# Reading a Greasy Groove with a Histidine at Its Rim

How does an antibody hold a small helical protein whose surface is mostly grease with polar residues scattered among it? The target is a DUF1858 domain-containing protein from Bacteria. The site mixes hydrophobic side chains (L12, V19, L23, L30) with charged ones (K13, E24), and a loop running from H28 through C32 offers a histidine, two cysteines and exposed backbone. A binder must cover the grease without leaving the polar groups unsatisfied.

Target sequence: MLTKEMTVGQVLKLYPQTVQIFLELGMHCLGCPSSATESLEGAALTHGRDPNKLVAQLNEAITGKG

The starting design is an antibody Fv, a VH and a VL domain, numbered sequentially along each chain.

Starting design: VH: QVQLVQSGAEVKKPGSSVKVSCKASGGSISDSATSWVRQAPGQGLEWMGWILPMYGTINYAQKFQGRVIITADESSNTAYMELNSLKSEDTAVYYCAKFMHEDDGGGGDYDFGALGIWGQGTMVTVSS VL: DIVLTQTPLSLPVSLGDQASISCRSSQSLLDSDGETYLHWYLQKPGQSPKLLIYKASNRFSGVPDRFSGSGSGTDFTLKISRVEAEDLGVYFCSQTFKPLSITFGAGTKLELK

In its modelled complex, VH W50 and F112 and VL P99 and L100 gather around the target's L23, while VL Y37 and D31 meet the target's H28. Nothing here was measured in a lab: the structures are computed, and each effect was called from a structure prediction model's own score for the interface. Each variant carries one edit and is compared with the incumbent, the best design so far.

## VL L100R

Looking at VL L100R, the predicted binding verdict is unfavorable. L100 sits in CDR-L3, where it packed against the target's L23 and E24. With arginine there, the model found no placement it could trust. Arginine could in principle have paired with the acidic E24, but the likelier story is that a charged side chain is a poor substitute for leucine beside L23. The incumbent stayed.

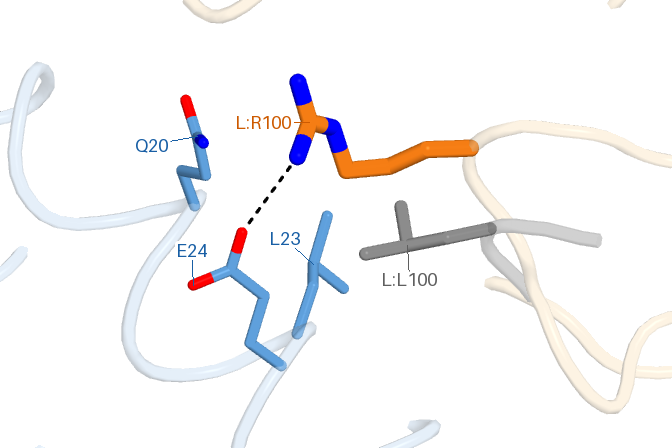
VL L100R near the target's Q20, L23 and E24, with the old side chain in gray, the new one in orange and the target's residues in blue. In every panel, a dashed line is a polar contact in that particular model; a bond that most other predictions lack is treated as absent in the text.

## VH Y110F

VH Y110F against the incumbent: predicted equivalent. Y110, in CDR-H3, had only grazed the target's H28, C29 and L30. The phenylalanine was modelled packing on the target's L12, V19 and L30, with a backbone-to-backbone hydrogen bond to L30. That looks like a gain on paper, yet the prediction gave it no credit, and the contacts don't say why. The edit was not carried forward.

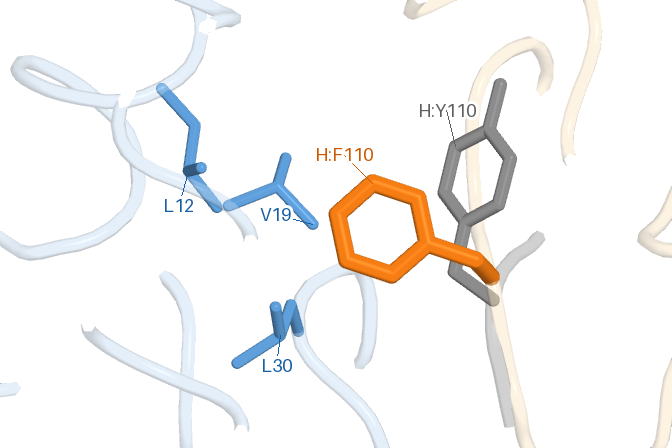
VH Y110F with the target's L12, V19 and L30.

## VL Y37W

In our computational screen, VL Y37W was predicted to strengthen binding. Y37 lies in CDR-L1 and packed on the target's H28; W37 packs on the same histidine. The neighboring VL D31 lost its hydrogen bond to H28, so the gain did not come from a longer list of contacts. A plausible reason is that tryptophan's larger aromatic surface suits the histidine better. This variant became the incumbent, and W37 is present in everything that follows.

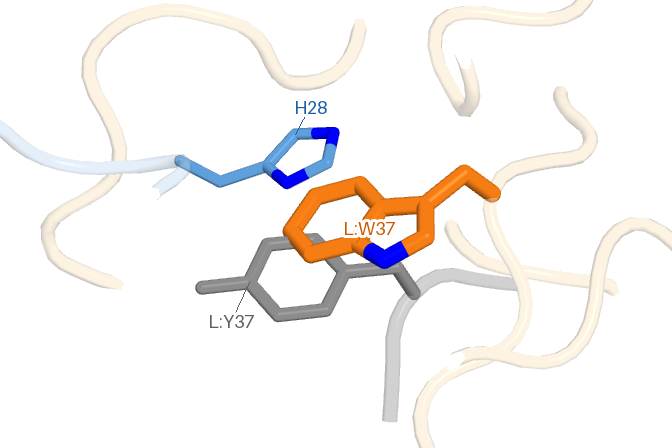
VL Y37W beside the target's H28.

## VH Y55W

Looking at VH Y55W, the predicted verdict is strongly unfavorable. In the incumbent, Y55 in CDR-H2 did two jobs: it packed on the target's L12, K13, L30 and G31, and its side chain hydrogen-bonded to the backbone of L30. The tryptophan variant gave no dependable pose. Tryptophan is bulkier and lacks tyrosine's hydroxyl, so either lost polarity or excess size could be to blame. Tyrosine stayed.

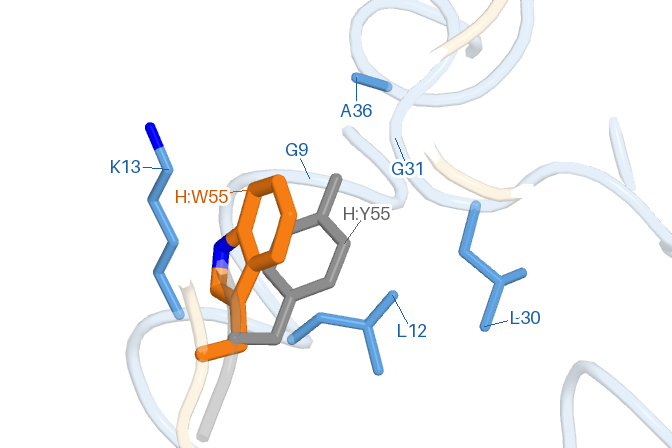
VH Y55W, laid onto the earlier design's pose, with the target's G9, L12, K13, L30, G31 and A36.

## VH D109Y

VH D109Y against the incumbent: predicted worse. D109, in CDR-H3, only brushed the target's C29 and C32, so it might have seemed free to change. Y109 made no lasting contact of its own, and the whole pose moved. VH Y110 gained packing on the target's L30, but VH D111 lost its hydrogen bonds to H28, L30 and G31. Perhaps the large aromatic ring did not fit where a small acid had been. The incumbent held.

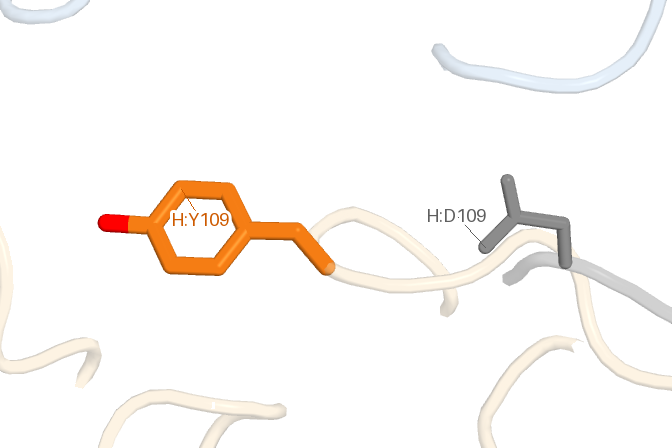
VH D109Y, with the old binder laid onto the new pose; no target residue is close enough to be drawn.

## VL T96D

In our computational screen, VL T96D was predicted to weaken binding. T96 is in CDR-L3, and its backbone hydrogen-bonded to the target's H28. D96 kept that bond, as a backbone contact can when only the side chain changes. The listed contacts therefore don't explain the loss, though the new negative charge may simply be unwelcome there. Threonine remained.

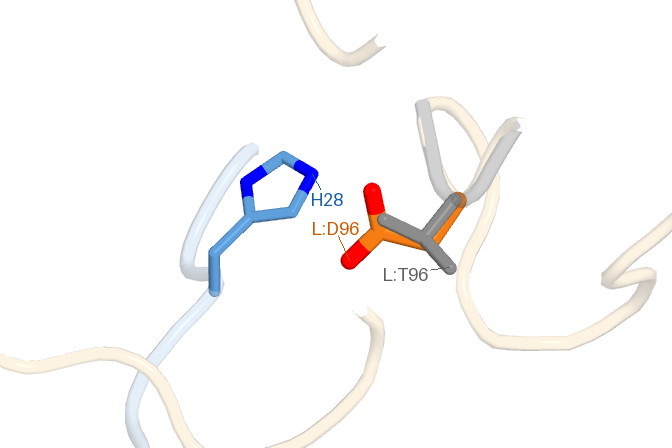
VL T96D near the target's H28.

## VH D111I

Looking at VH D111I, the predicted verdict is strongly unfavorable. D111, in CDR-H3, was among the busiest residues in the incumbent. It packed on the target's C29, shared a backbone-to-backbone hydrogen bond with H28, and used its side chain to hydrogen-bond to the backbone of L30 and G31. Isoleucine's side chain cannot form such hydrogen bonds, which probably matters here, and the model settled on no convincing pose. Aspartate was kept.

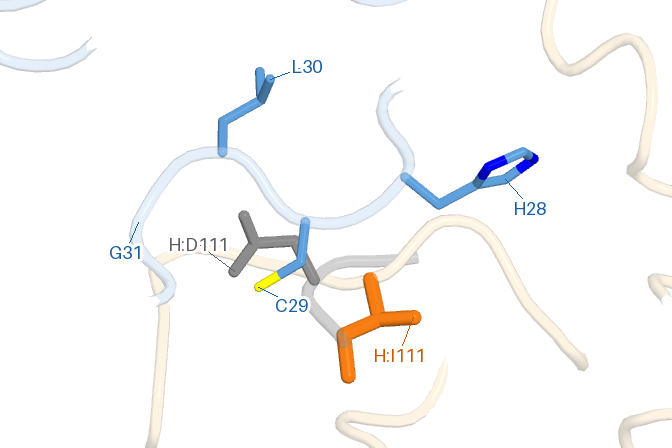
VH D111I with the target's H28, C29, L30 and G31.

## VL P99A

VL P99A against the incumbent: predicted far worse. P99, in CDR-L3, packed on the target's L23 and H28. Alanine keeps the position nonpolar but is smaller and lacks proline's ring. The interface could not be placed with any confidence, so there are no new contacts to read, and this variant alone leaves the cause open. Proline stayed.

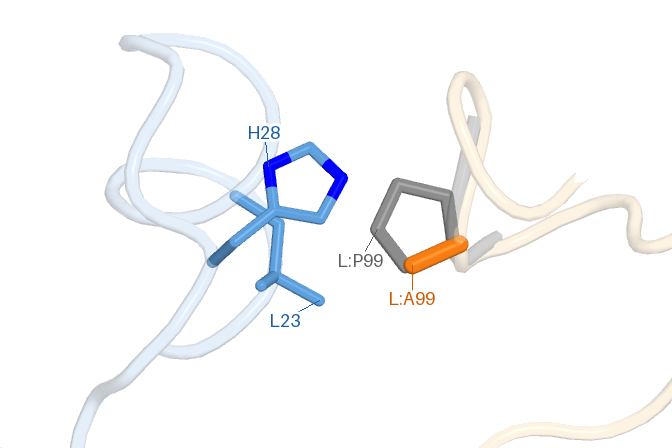
VL P99A, laid onto the earlier design's pose, with the target's L23 and H28.

## VH G56K

In our computational screen, VH G56K was predicted to weaken binding by a large margin. G56, in CDR-H2, did little more than skim the target's P16. Lysine puts a long, charged side chain where there had been none, next to a nonpolar proline. Crowding or a charge without a partner could each account for the failure to find a reliable pose. Glycine was retained.

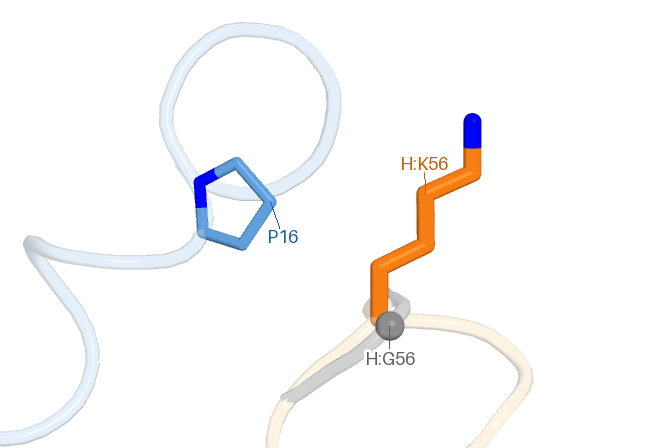
VH G56K, laid onto the earlier design's pose, with the target's P16.

## VL P99I

Looking at VL P99I, the predicted verdict is unfavorable. Isoleucine kept the packing on the target's L23 and gained both packing and a backbone hydrogen bond at Q20. In exchange, the contact with H28 disappeared, and neighboring VL L100 no longer packed on L23. The new contacts seem not to have made up for that rearrangement, though the list can't settle it. P99 remained in the incumbent.

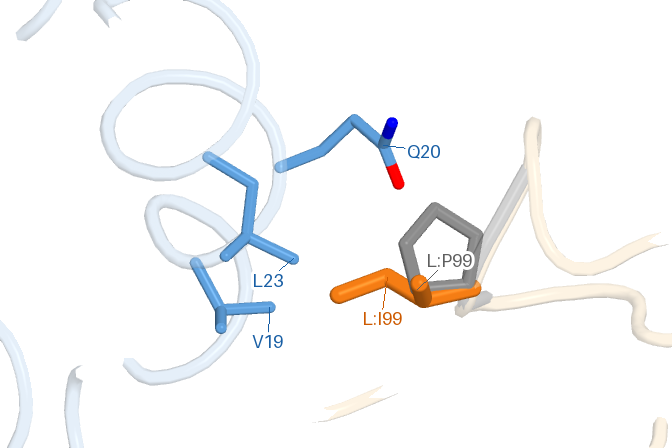
VL P99I, with the old binder laid onto the new pose, and the target's V19, Q20 and L23.

## VL T96K

VL T96K against the incumbent: predicted far worse. This is the position whose backbone hydrogen-bonded to the target's H28. Lysine brought the opposite charge to the aspartate tried earlier, and this time no trustworthy pose emerged. Since neither charge was tolerated, the position probably prefers a small, uncharged side chain. Threonine stayed again.

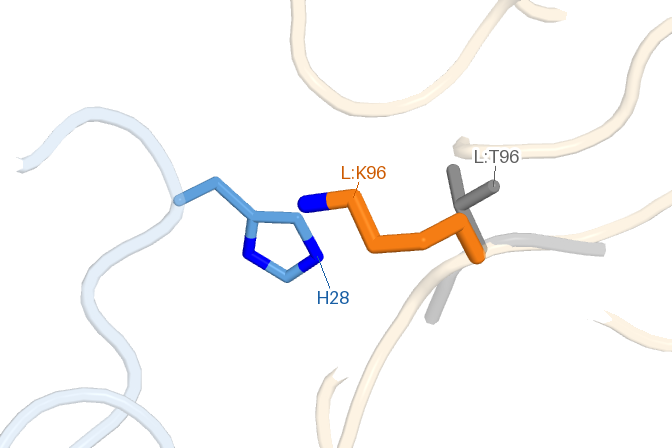
VL T96K, laid onto the earlier design's pose, with the target's H28.

## VL P99G

In our computational screen, VL P99G was predicted to leave binding about unchanged. Glycine has no side chain to pack, and it only skirted the target's L23. Contacts shifted around it: VL D31 hydrogen-bonded to H28, and the side chain of VL K98 reached the backbone of E24. Backbone hydrogen bonds to H28 from VH F112 and VL T96 were lost, as was VL L100's packing on Q20. Those changes may roughly cancel. Glycine faring better than alanine also means that lost bulk alone cannot explain the P99A result. The incumbent did not change.

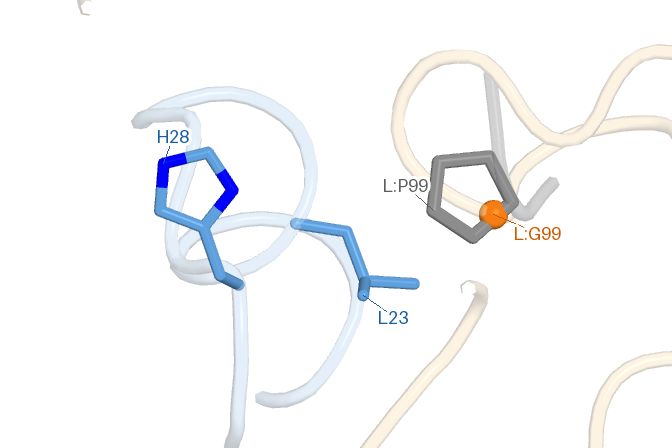
VL P99G with the target's L23 and H28.

## VL P99K

Looking at VL P99K, the predicted verdict is strongly favorable. K99 packed on the target's H28, and its side chain hydrogen-bonded to that residue's backbone. Elsewhere, VH L52 now packed on L30 and G31, and VH H101 on C29. VH D111 gave up its hydrogen bonds to the backbone of H28, L30 and G31. Lysine's length and polarity plausibly let it do something proline could not, although the wider resettling may have contributed. This variant became the incumbent, carrying both W37 and K99.

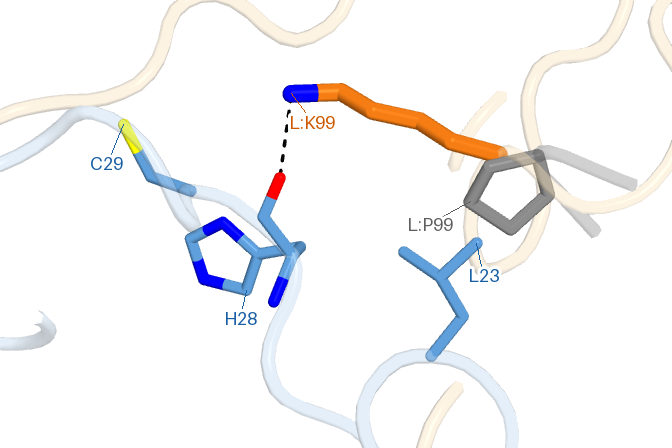
VL P99K with the target's L23, H28 and C29.

## VH F99K

VH F99K against the incumbent: predicted far worse. F99 is in CDR-H3 but had no lasting contact with the target, so no lost contact explains the result. Its role may be internal, a hydrophobic side chain helping the loop hold its shape, which a charged lysine would do poorly. The model offered no firm pose, and phenylalanine stayed.

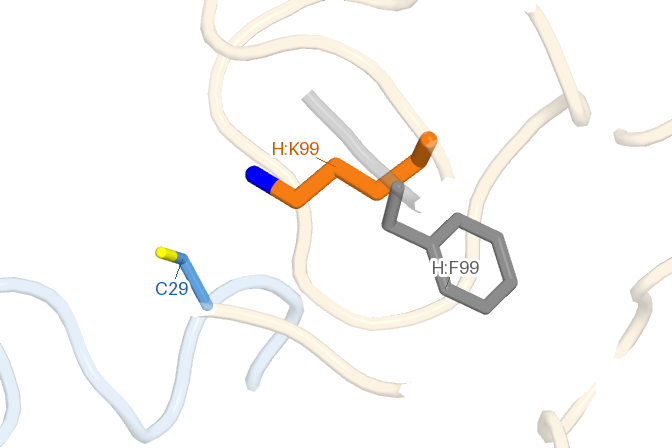
VH F99K near the target's C29.

## VH D109E

In our computational screen, VH D109E was predicted to weaken binding severely. In the new incumbent, D109 had become a real contact: it packed on the target's C32 and P33 and hydrogen-bonded to S34, at both its side chain and its backbone. Glutamate carries the same charge on a slightly longer side chain, yet E109 held no stable contact and the pose moved. VH L52, N59 and H101 lost contacts with G31, Q20 and C29 as well. Since charge was preserved, the extra length is the likely problem. Aspartate was kept.

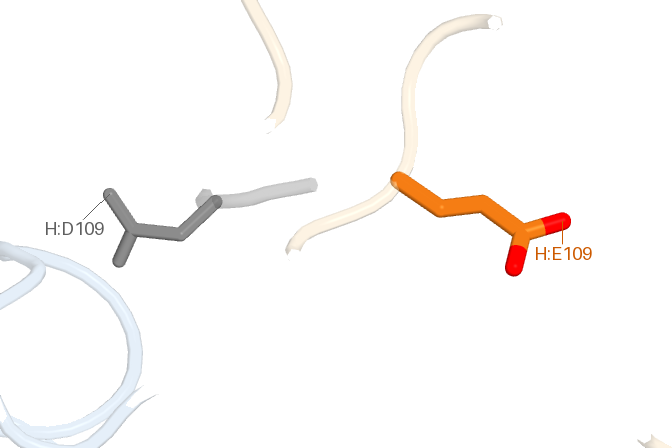
VH D109E, with the old binder laid onto the new pose; no target residue is close enough to be drawn.

## Where the design ended up

The best design overall is the P99K variant, which differs from the start by VL Y37W and VL P99K. It was predicted to be far better than the starting design, with moderate confidence in the modelled interface.

Final design: VH: QVQLVQSGAEVKKPGSSVKVSCKASGGSISDSATSWVRQAPGQGLEWMGWILPMYGTINYAQKFQGRVIITADESSNTAYMELNSLKSEDTAVYYCAKFMHEDDGGGGDYDFGALGIWGQGTMVTVSS VL: DIVLTQTPLSLPVSLGDQASISCRSSQSLLDSDGETWLHWYLQKPGQSPKLLIYKASNRFSGVPDRFSGSGSGTDFTLKISRVEAEDLGVYFCSQTFKKLSITFGAGTKLELK

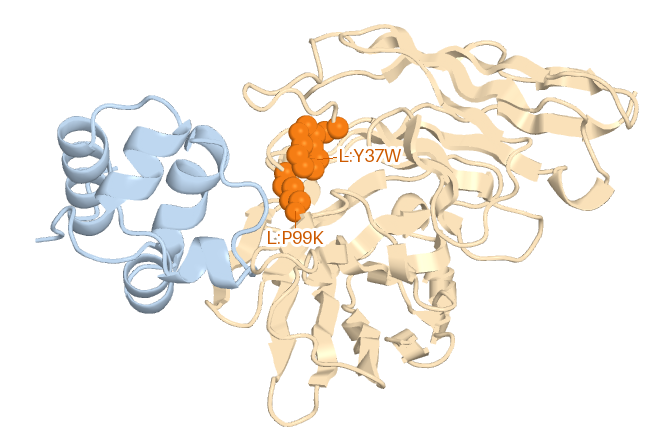
The whole final complex, with the target in pale blue, the binder in pale orange and the side chains that differ from the start as orange spheres.

## What this target wants from a binder

The predictions favor treating the target's H28 as an anchor for the light chain. A broad aromatic at VL 37 suits its side chain, and a lysine at VL 99 can pack on it while hydrogen-bonding to its backbone. VL 99 is hard to reason about by size or greasiness: glycine was neutral, isoleucine worse and alanine far worse, all tested in place of proline. At VL 96, avoid charge of either sign.

Around the target's L23, keep a hydrophobic side chain at VL 100; arginine was predicted to be worse. VH W50 also packs there, but it was never varied.

On the heavy chain, the predictions favor tyrosine at VH 55, which combines packing with a hydrogen bond to the backbone of L30. They favor aspartate at VH 109 and VH 111, near the cysteine loop. At 109, neither a bulky aromatic nor a slightly longer acid would do; at 111, only a greasy replacement was tried.

Finally, be careful with residues that seem idle. VH G56 and F99 touched the target little or not at all, yet lysine at either was predicted to be very costly. VH Y110 was more forgiving, at least toward phenylalanine. Lysine helped at one position and hurt at three others, so what matters is whether a charge has a partner where it lands.